Side-chain replacements in an antibody Fv against a FixH family protein

The target was a FixH family protein from Methylobacterium, possibly a single domain of it: MGTGVALASSFSRGSSDPYAFELVEREVKQGYGTTILVRLVDERTGKVVPDAVLFISRIDMSPHGMAAMTAPLELQADTMPGYYRFETDLSMEGAWALTLAAKIPGHPNPIQRRLVLQAVP

The starting Fv, with its heavy (HC) and light (LC) chains each numbered sequentially: VH: QVQLVQSGAEVKKPGASVKVSCKASGYTSKNLVISWVRQAPGQGIEWMGWILPYVDFINYAQKVQGRVTMTTDRSTSTAYMDLRSLRSDDTAVYYCARHRPFYNSSYDDDDDEYVWGQGTTVTVSS VL: DVVMTQSPLSLPVTLGQPASISCRSSQSVLDIFGEDKLNWFQQRPGQSPRRLIYKVSNRDSGVPDRFSGSGSGTDFTLKISRVEAEDVGFYYCMQDADYTITFGGGTKVEIK

All structures and binding outcomes here were predicted by computer, and none was measured.

Variant 1. HC Val55→Met, HC Tyr103→Asn and HC Ser105→Leu were together predicted to be very harmful. In the starting design, Val55 of CDR-H2 lay against target Val53, Lys103 and Pro105. In CDR-H3, Tyr103 rested on target Ile56, and Ser105 grazed target Ser57 and Arg58. The variant could not be placed reliably on the target. Longer side chains at HC 55 and 105 may have crowded the interface, but no single replacement could be blamed.

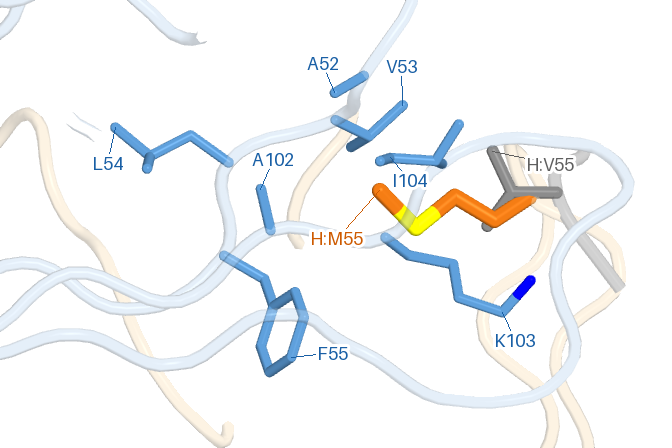
HC Val55→Met near target Val53, Phe55 and Lys103, with the variant laid onto the parent's pose (old side chain gray, new one orange, target blue). These views use one predicted model apiece and draw its polar contacts as dashes; the text goes by what most predictions agree on, which may be fewer bonds.

Variant 2. HC Phe57→Met, in CDR-H2, was predicted to be helpful. The phenylalanine had touched target Leu7, Phe55, Lys103 and Pro110, and methionine kept all but Leu7. As the binder shifted, HC Asn31 traded its contact with target Val53 for a hydrogen bond to the backbone of target Phe55. HC Tyr54 reached target Val53 and HC Val55 reached target Phe55, which HC Pro101 left. A flexible, still nonpolar side chain may have let the neighboring residues settle better. This variant became the parent.

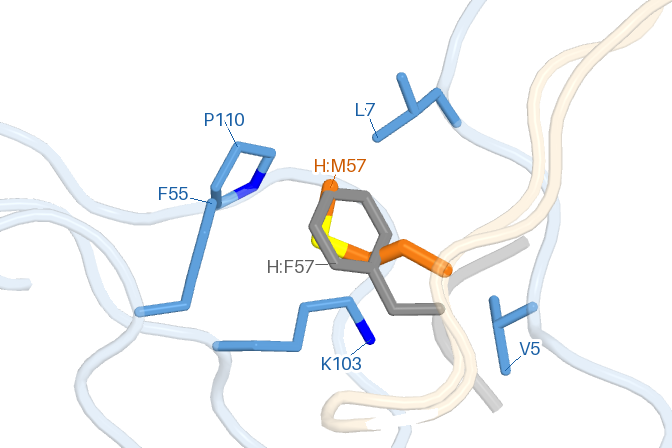
HC Phe57→Met among target Leu7, Phe55, Lys103 and Pro110.

Variant 3. The combination of HC Asn31→Phe, HC Ile58→Gln and HC Tyr107→Arg was predicted to be harmful. In CDR-H1, Phe31 lay against target Phe55 but lacked the amide that had bonded to its backbone. Ile58 of CDR-H2 had touched target Gly4 and made backbone hydrogen bonds with target Val5 and Leu7, whereas glutamine only brushed target Phe11. Arg107 in CDR-H3 gave up the tyrosine's contact with target Pro72. Any of these losses could have mattered.

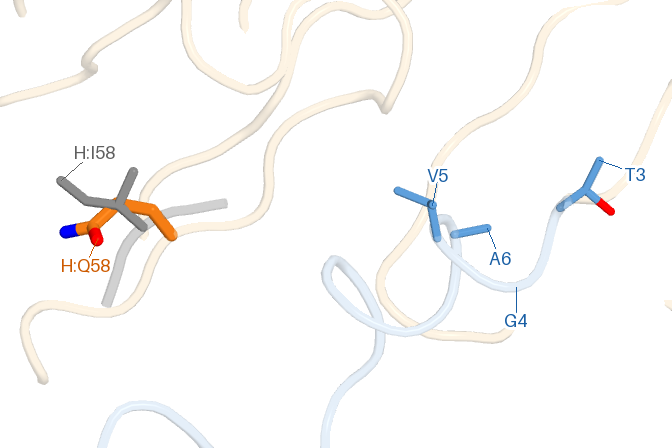
HC Ile58→Gln beside target Thr3, Gly4, Val5 and Ala6.

Variant 4. Pairing HC Trp50→Gly with LC Glu35→Ala was predicted to be harmful. Glu35, in CDR-L1, had formed a salt bridge with target Arg58, which alanine could not do. Neither residue at HC 50 held a steady contact with the target, although removing so large a ring could have loosened the support for CDR-H2. The pose moved, and contacts with target Gly2, Gly4 and Ile56 were lost. The effects of charge and support could not be separated.

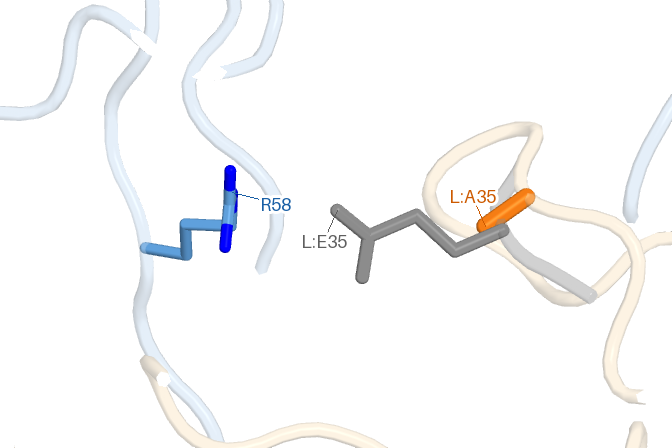
LC Glu35→Ala opposite target Arg58.

Variant 5. HC Tyr107→Phe was predicted to be harmless, though it brought no gain and was not kept. Without the hydroxyl, this CDR-H3 ring no longer rested steadily on target Pro72, and HC Thr72 lost a backbone hydrogen bond to target Gly2. Both contacts were apparently dispensable in this parent.

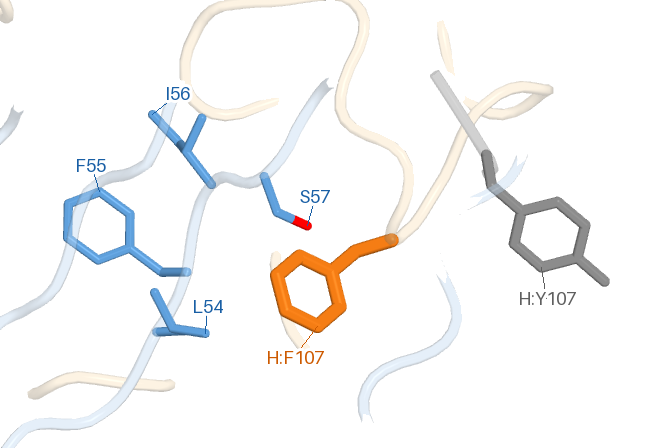
HC Tyr107→Phe with target Leu54 to Ser57, the parent laid onto the variant's pose.

Variant 6. Together, HC Asp108→Asn and LC Ile32→Gln were predicted to be helpful. Ile32 of CDR-L1 had leaned on target Ile56, Thr99 and Gln112, and glutamine exchanged that packing for a hydrogen bond to Gln112. Two amides pair well because each can donate and accept. HC 108 had no steady target contact either way, but the replacement removed a charge from an acidic stretch of CDR-H3. The pose also adjusted, bringing HC Leu52 to target Val53 and HC Val55 to target Pro105. The new hydrogen bond was a plausible, unproven source of the gain, and both replacements entered the parent.

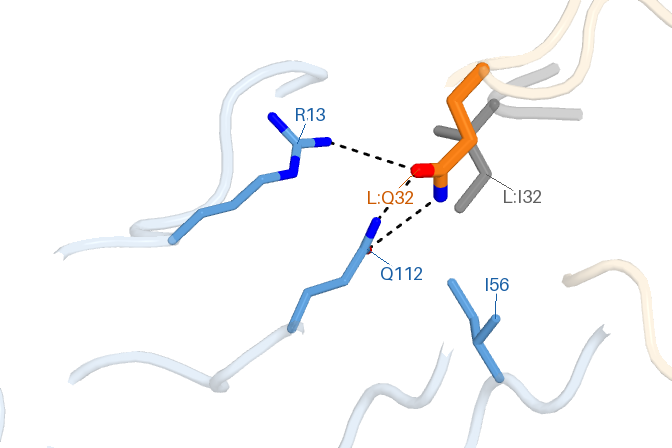
LC Ile32→Gln near target Arg13, Ile56 and Gln112, the parent laid onto the variant's pose.

Variant 7. HC Asn104→Asp with LC Gln32→Ile was predicted to be harmful. Isoleucine recovered its old packing and gave up the hydrogen bond to target Gln112. In CDR-H3, Asn104 had hydrogen-bonded to target Ser57, while aspartate merely skimmed target Arg58, forming no salt bridge despite the opposite charge. The result fitted a preference for neutral amides at these sites, without showing which mattered more.

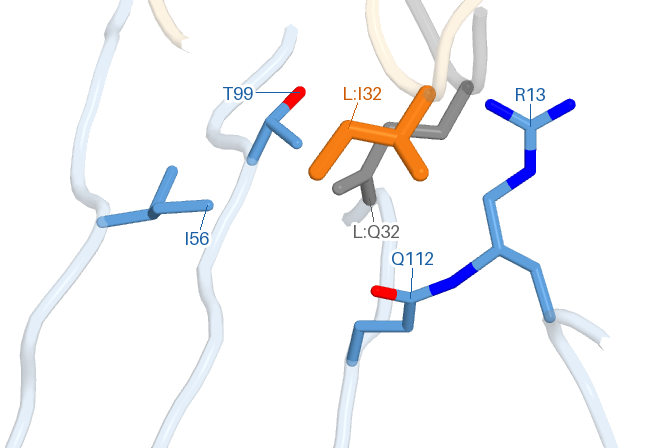
LC Gln32→Ile near target Ile56, Thr99 and Gln112, the parent laid onto the variant's pose.

Variant 8. HC Leu52→Phe, HC Tyr54→Leu and LC Asp36→Asn were predicted to be harmful as a set. In CDR-H2, Leu52 had spanned target Val53 and Phe55, but phenylalanine reached only Phe55. Leu54 took up Val53, where the tyrosine had made no steady contact, and HC Val55 slid from target Pro105 to Phe55. LC 36, in CDR-L1, had no lasting contact before or after. The nonpolar contacts were mostly redistributed, so they did not clearly explain the decline.

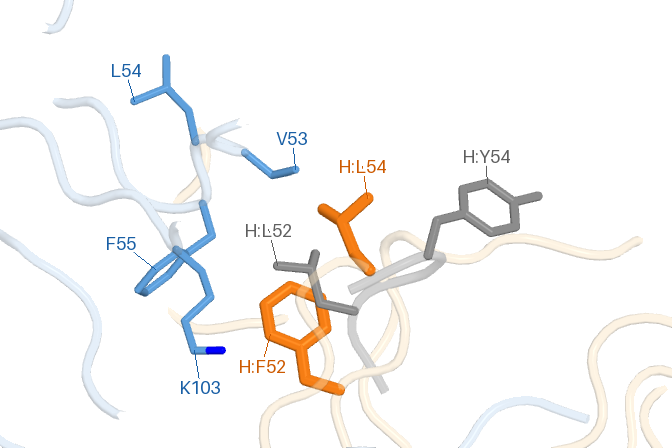
HC Leu52→Phe and HC Tyr54→Leu over target Val53, Leu54, Phe55 and Lys103.

Variant 9. On its own, HC Asn31→Asp was predicted to be very harmful. Asn31 lay against target Val53 in this parent, and with aspartate no dependable pose emerged. The residues are nearly identical in shape, which pointed to chemistry. A carboxylate is costly to shield from water against a nonpolar surface, and it cannot donate a hydrogen bond as the amide can.

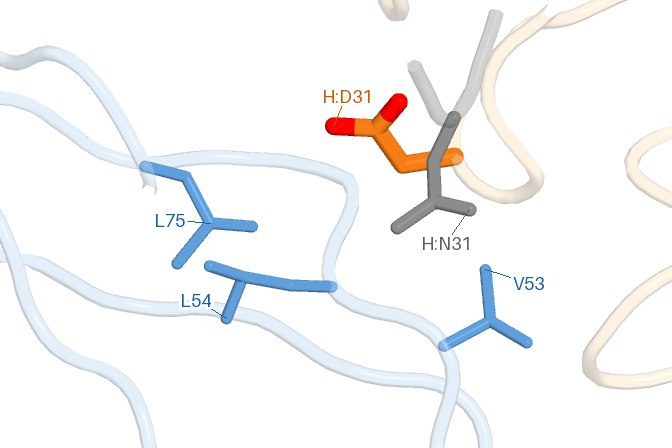
HC Asn31→Asp near target Val53, Leu54 and Leu75, the variant laid onto the parent's pose.

Variant 10. The trio of HC Pro101→Leu, HC Tyr114→Ile and LC Lys37→Arg was predicted to be helpful. The HC positions lay in CDR-H3 and the LC position in CDR-L1, and none touched the target steadily before or after. Elsewhere, HC Leu52 left target Val53, HC Val55 left target Pro105, and LC Glu35 lost its salt bridge to target Arg58. The contacts therefore did not explain the gain, which may have come from loop shape. All three replacements were carried forward.

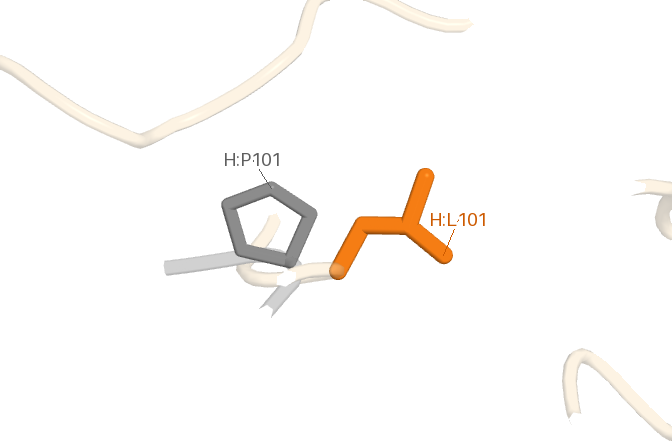
HC Pro101→Leu, with no target residue near enough to draw.

Variant 11. HC Tyr103→His, HC Ser105→Gly and LC Phe33→Asp were jointly predicted to be very harmful. In the parent, Tyr103 lay against target Ser57 and Arg58. Ser105 hydrogen-bonded to the backbone of target Ser57 and Ala71, and its own backbone paired with that of target Leu73. Phe33 of CDR-L1 covered target Ile56, Arg58 and Thr99. The variant had no trustworthy pose. Glycine removed a bonding hydroxyl and aspartate put a charge in place of a nonpolar ring, so either could have been responsible.

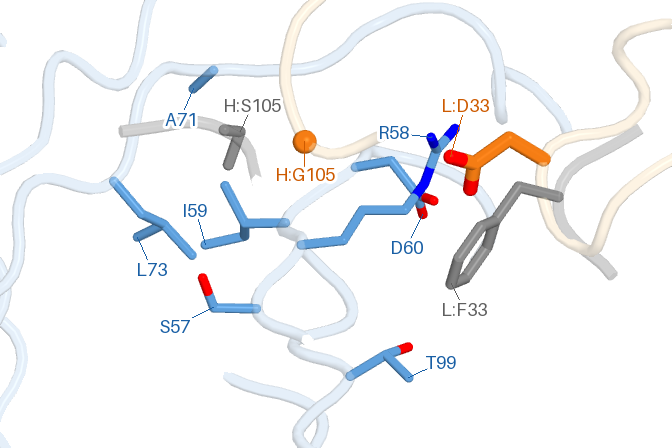
HC Ser105→Gly and LC Phe33→Asp near target Ser57, Arg58, Ala71, Leu73 and Thr99, the variant laid onto the parent's pose.

Variant 12. HC Tyr103→Arg was predicted to be harmless, and the parent was retained. Arginine did not keep the tyrosine's contacts with target Ser57 and Arg58. The binder shifted, losing some packing on target Phe55 and Ile56 while gaining some on target Val53 and Pro105, perhaps in compensation. The tyrosine was thus not essential here, which made its loss a less likely cause of the result in variant 11.

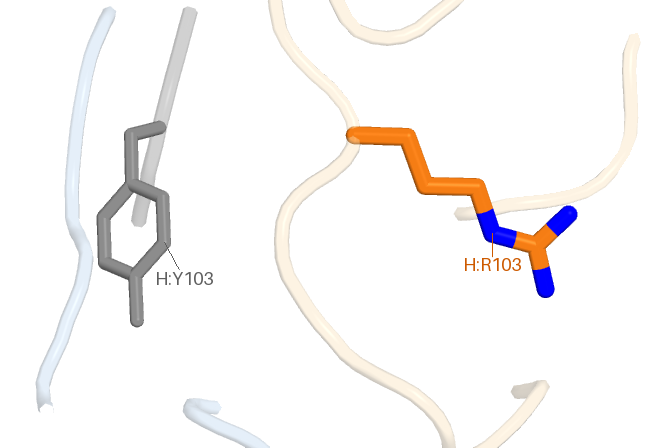
HC Tyr103→Arg, the parent laid onto the variant's pose, with no target residue near enough to draw.

Variant 13. The single replacement LC Phe33→His was predicted to be very harmful. The phenyl ring had covered target Ile56, Arg58 and Thr99, and with histidine the binder found no reliable placement. A smaller, more polar ring probably suited this patch poorly. By extension, the aspartate at this position might alone have accounted for variant 11.

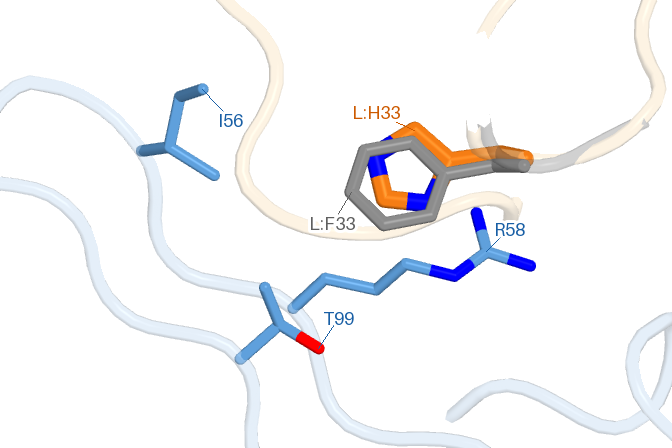
LC Phe33→His against target Ile56, Arg58 and Thr99, the variant laid onto the parent's pose.

Variant 14. Introducing HC Ser106→Phe, LC Asp98→Tyr and LC Tyr99→Trp was predicted to be very harmful. In CDR-L3, Asp98 had rested on target Ala6, and Tyr99 on the helical target residues Leu7 and Ala8. Ser106 of CDR-H3 had only grazed target Leu73 and Glu74. The variant adopted a different pose, with Phe106 on target Arg114, Trp99 on target Arg13, Asn109 and Pro110, and Tyr98 making only glancing contacts. Each replacement added bulk, which the original arrangement may have had no room for.

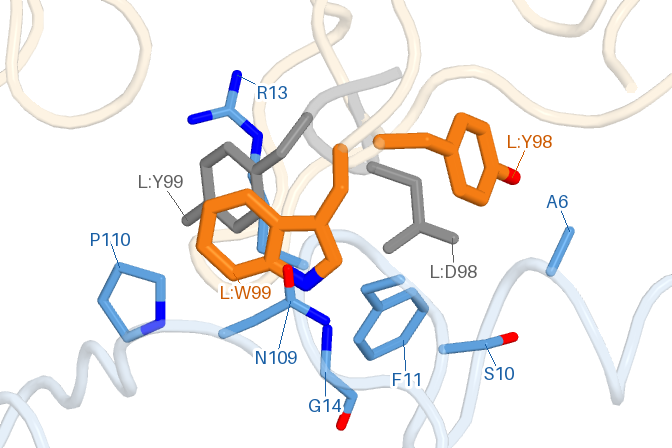
LC Asp98→Tyr and LC Tyr99→Trp near target Ala6, Arg13, Asn109 and Pro110, the parent laid onto the variant's pose.

Variant 15. HC Asn31→Ala combined with LC Phe33→Tyr was predicted to be very harmful. Alanine scarcely reached target Phe55, on which Asn31 had rested. In a shifted pose, Tyr33 kept target Arg58 but lost target Ile56 and Thr99. Like histidine and aspartate, tyrosine brought a polar group to a site that seemed to prefer none, though the alanine may have shared the blame.

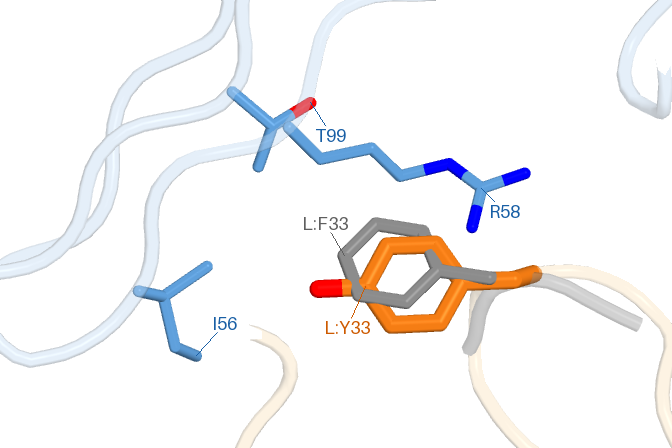
LC Phe33→Tyr beside target Ile56, Arg58 and Thr99.

The best design overall was variant 10, which had a confidently modelled interface and was predicted to bind far better than the start. It carried HC Met57, Leu101, Asn108 and Ile114, with LC Gln32 and Arg37.

Its sequence was: VH: QVQLVQSGAEVKKPGASVKVSCKASGYTSKNLVISWVRQAPGQGIEWMGWILPYVDMINYAQKVQGRVTMTTDRSTSTAYMDLRSLRSDDTAVYYCARHRLFYNSSYNDDDDEIVWGQGTTVTVSS VL: DVVMTQSPLSLPVTLGQPASISCRSSQSVLDQFGEDRLNWFQQRPGQSPRRLIYKVSNRDSGVPDRFSGSGSGTDFTLKISRVEAEDVGFYYCMQDADYTITFGGGTKVEIK

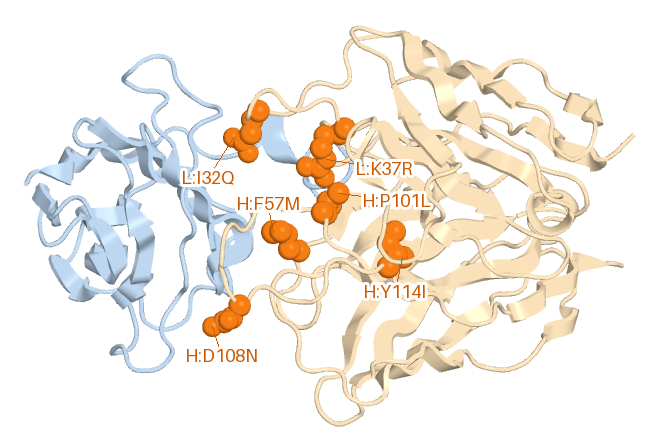
The whole final complex, with the target pale blue, the binder pale orange and the side chains that differ from the start as orange spheres.

The predictions favored nonpolar cover for the target strand running from Val53 to Arg58. HC Leu52, Met57 and Phe102 gathered on target Phe55, and HC Val55 covered target Val53 and Lys103. At HC 57, flexible methionine was preferred to phenylalanine. The clearest requirements were a nonpolar ring, phenylalanine, at LC 33 over target Ile56, Arg58 and Thr99, and a neutral amide at HC 31 beside target Phe55.

Around this core, the predictions favored neutral hydrogen-bonding groups: LC Gln32 facing target Gln112, and the small HC Ser105 against the target backbone at Ser57, Ala71 and Leu73. LC Asp98 and Tyr99 held target Ala6 to Ala8. The evidence for these positions came only from combined replacements. HC 103 tolerated arginine, HC 107 tolerated phenylalanine in an earlier parent, and the salt bridge to target Arg58 was not needed in the best design. The predictions argued against negative charge at HC 31, polar side chains at LC 33 and, less certainly, added bulk at HC 105, HC 106, LC 98 and LC 99.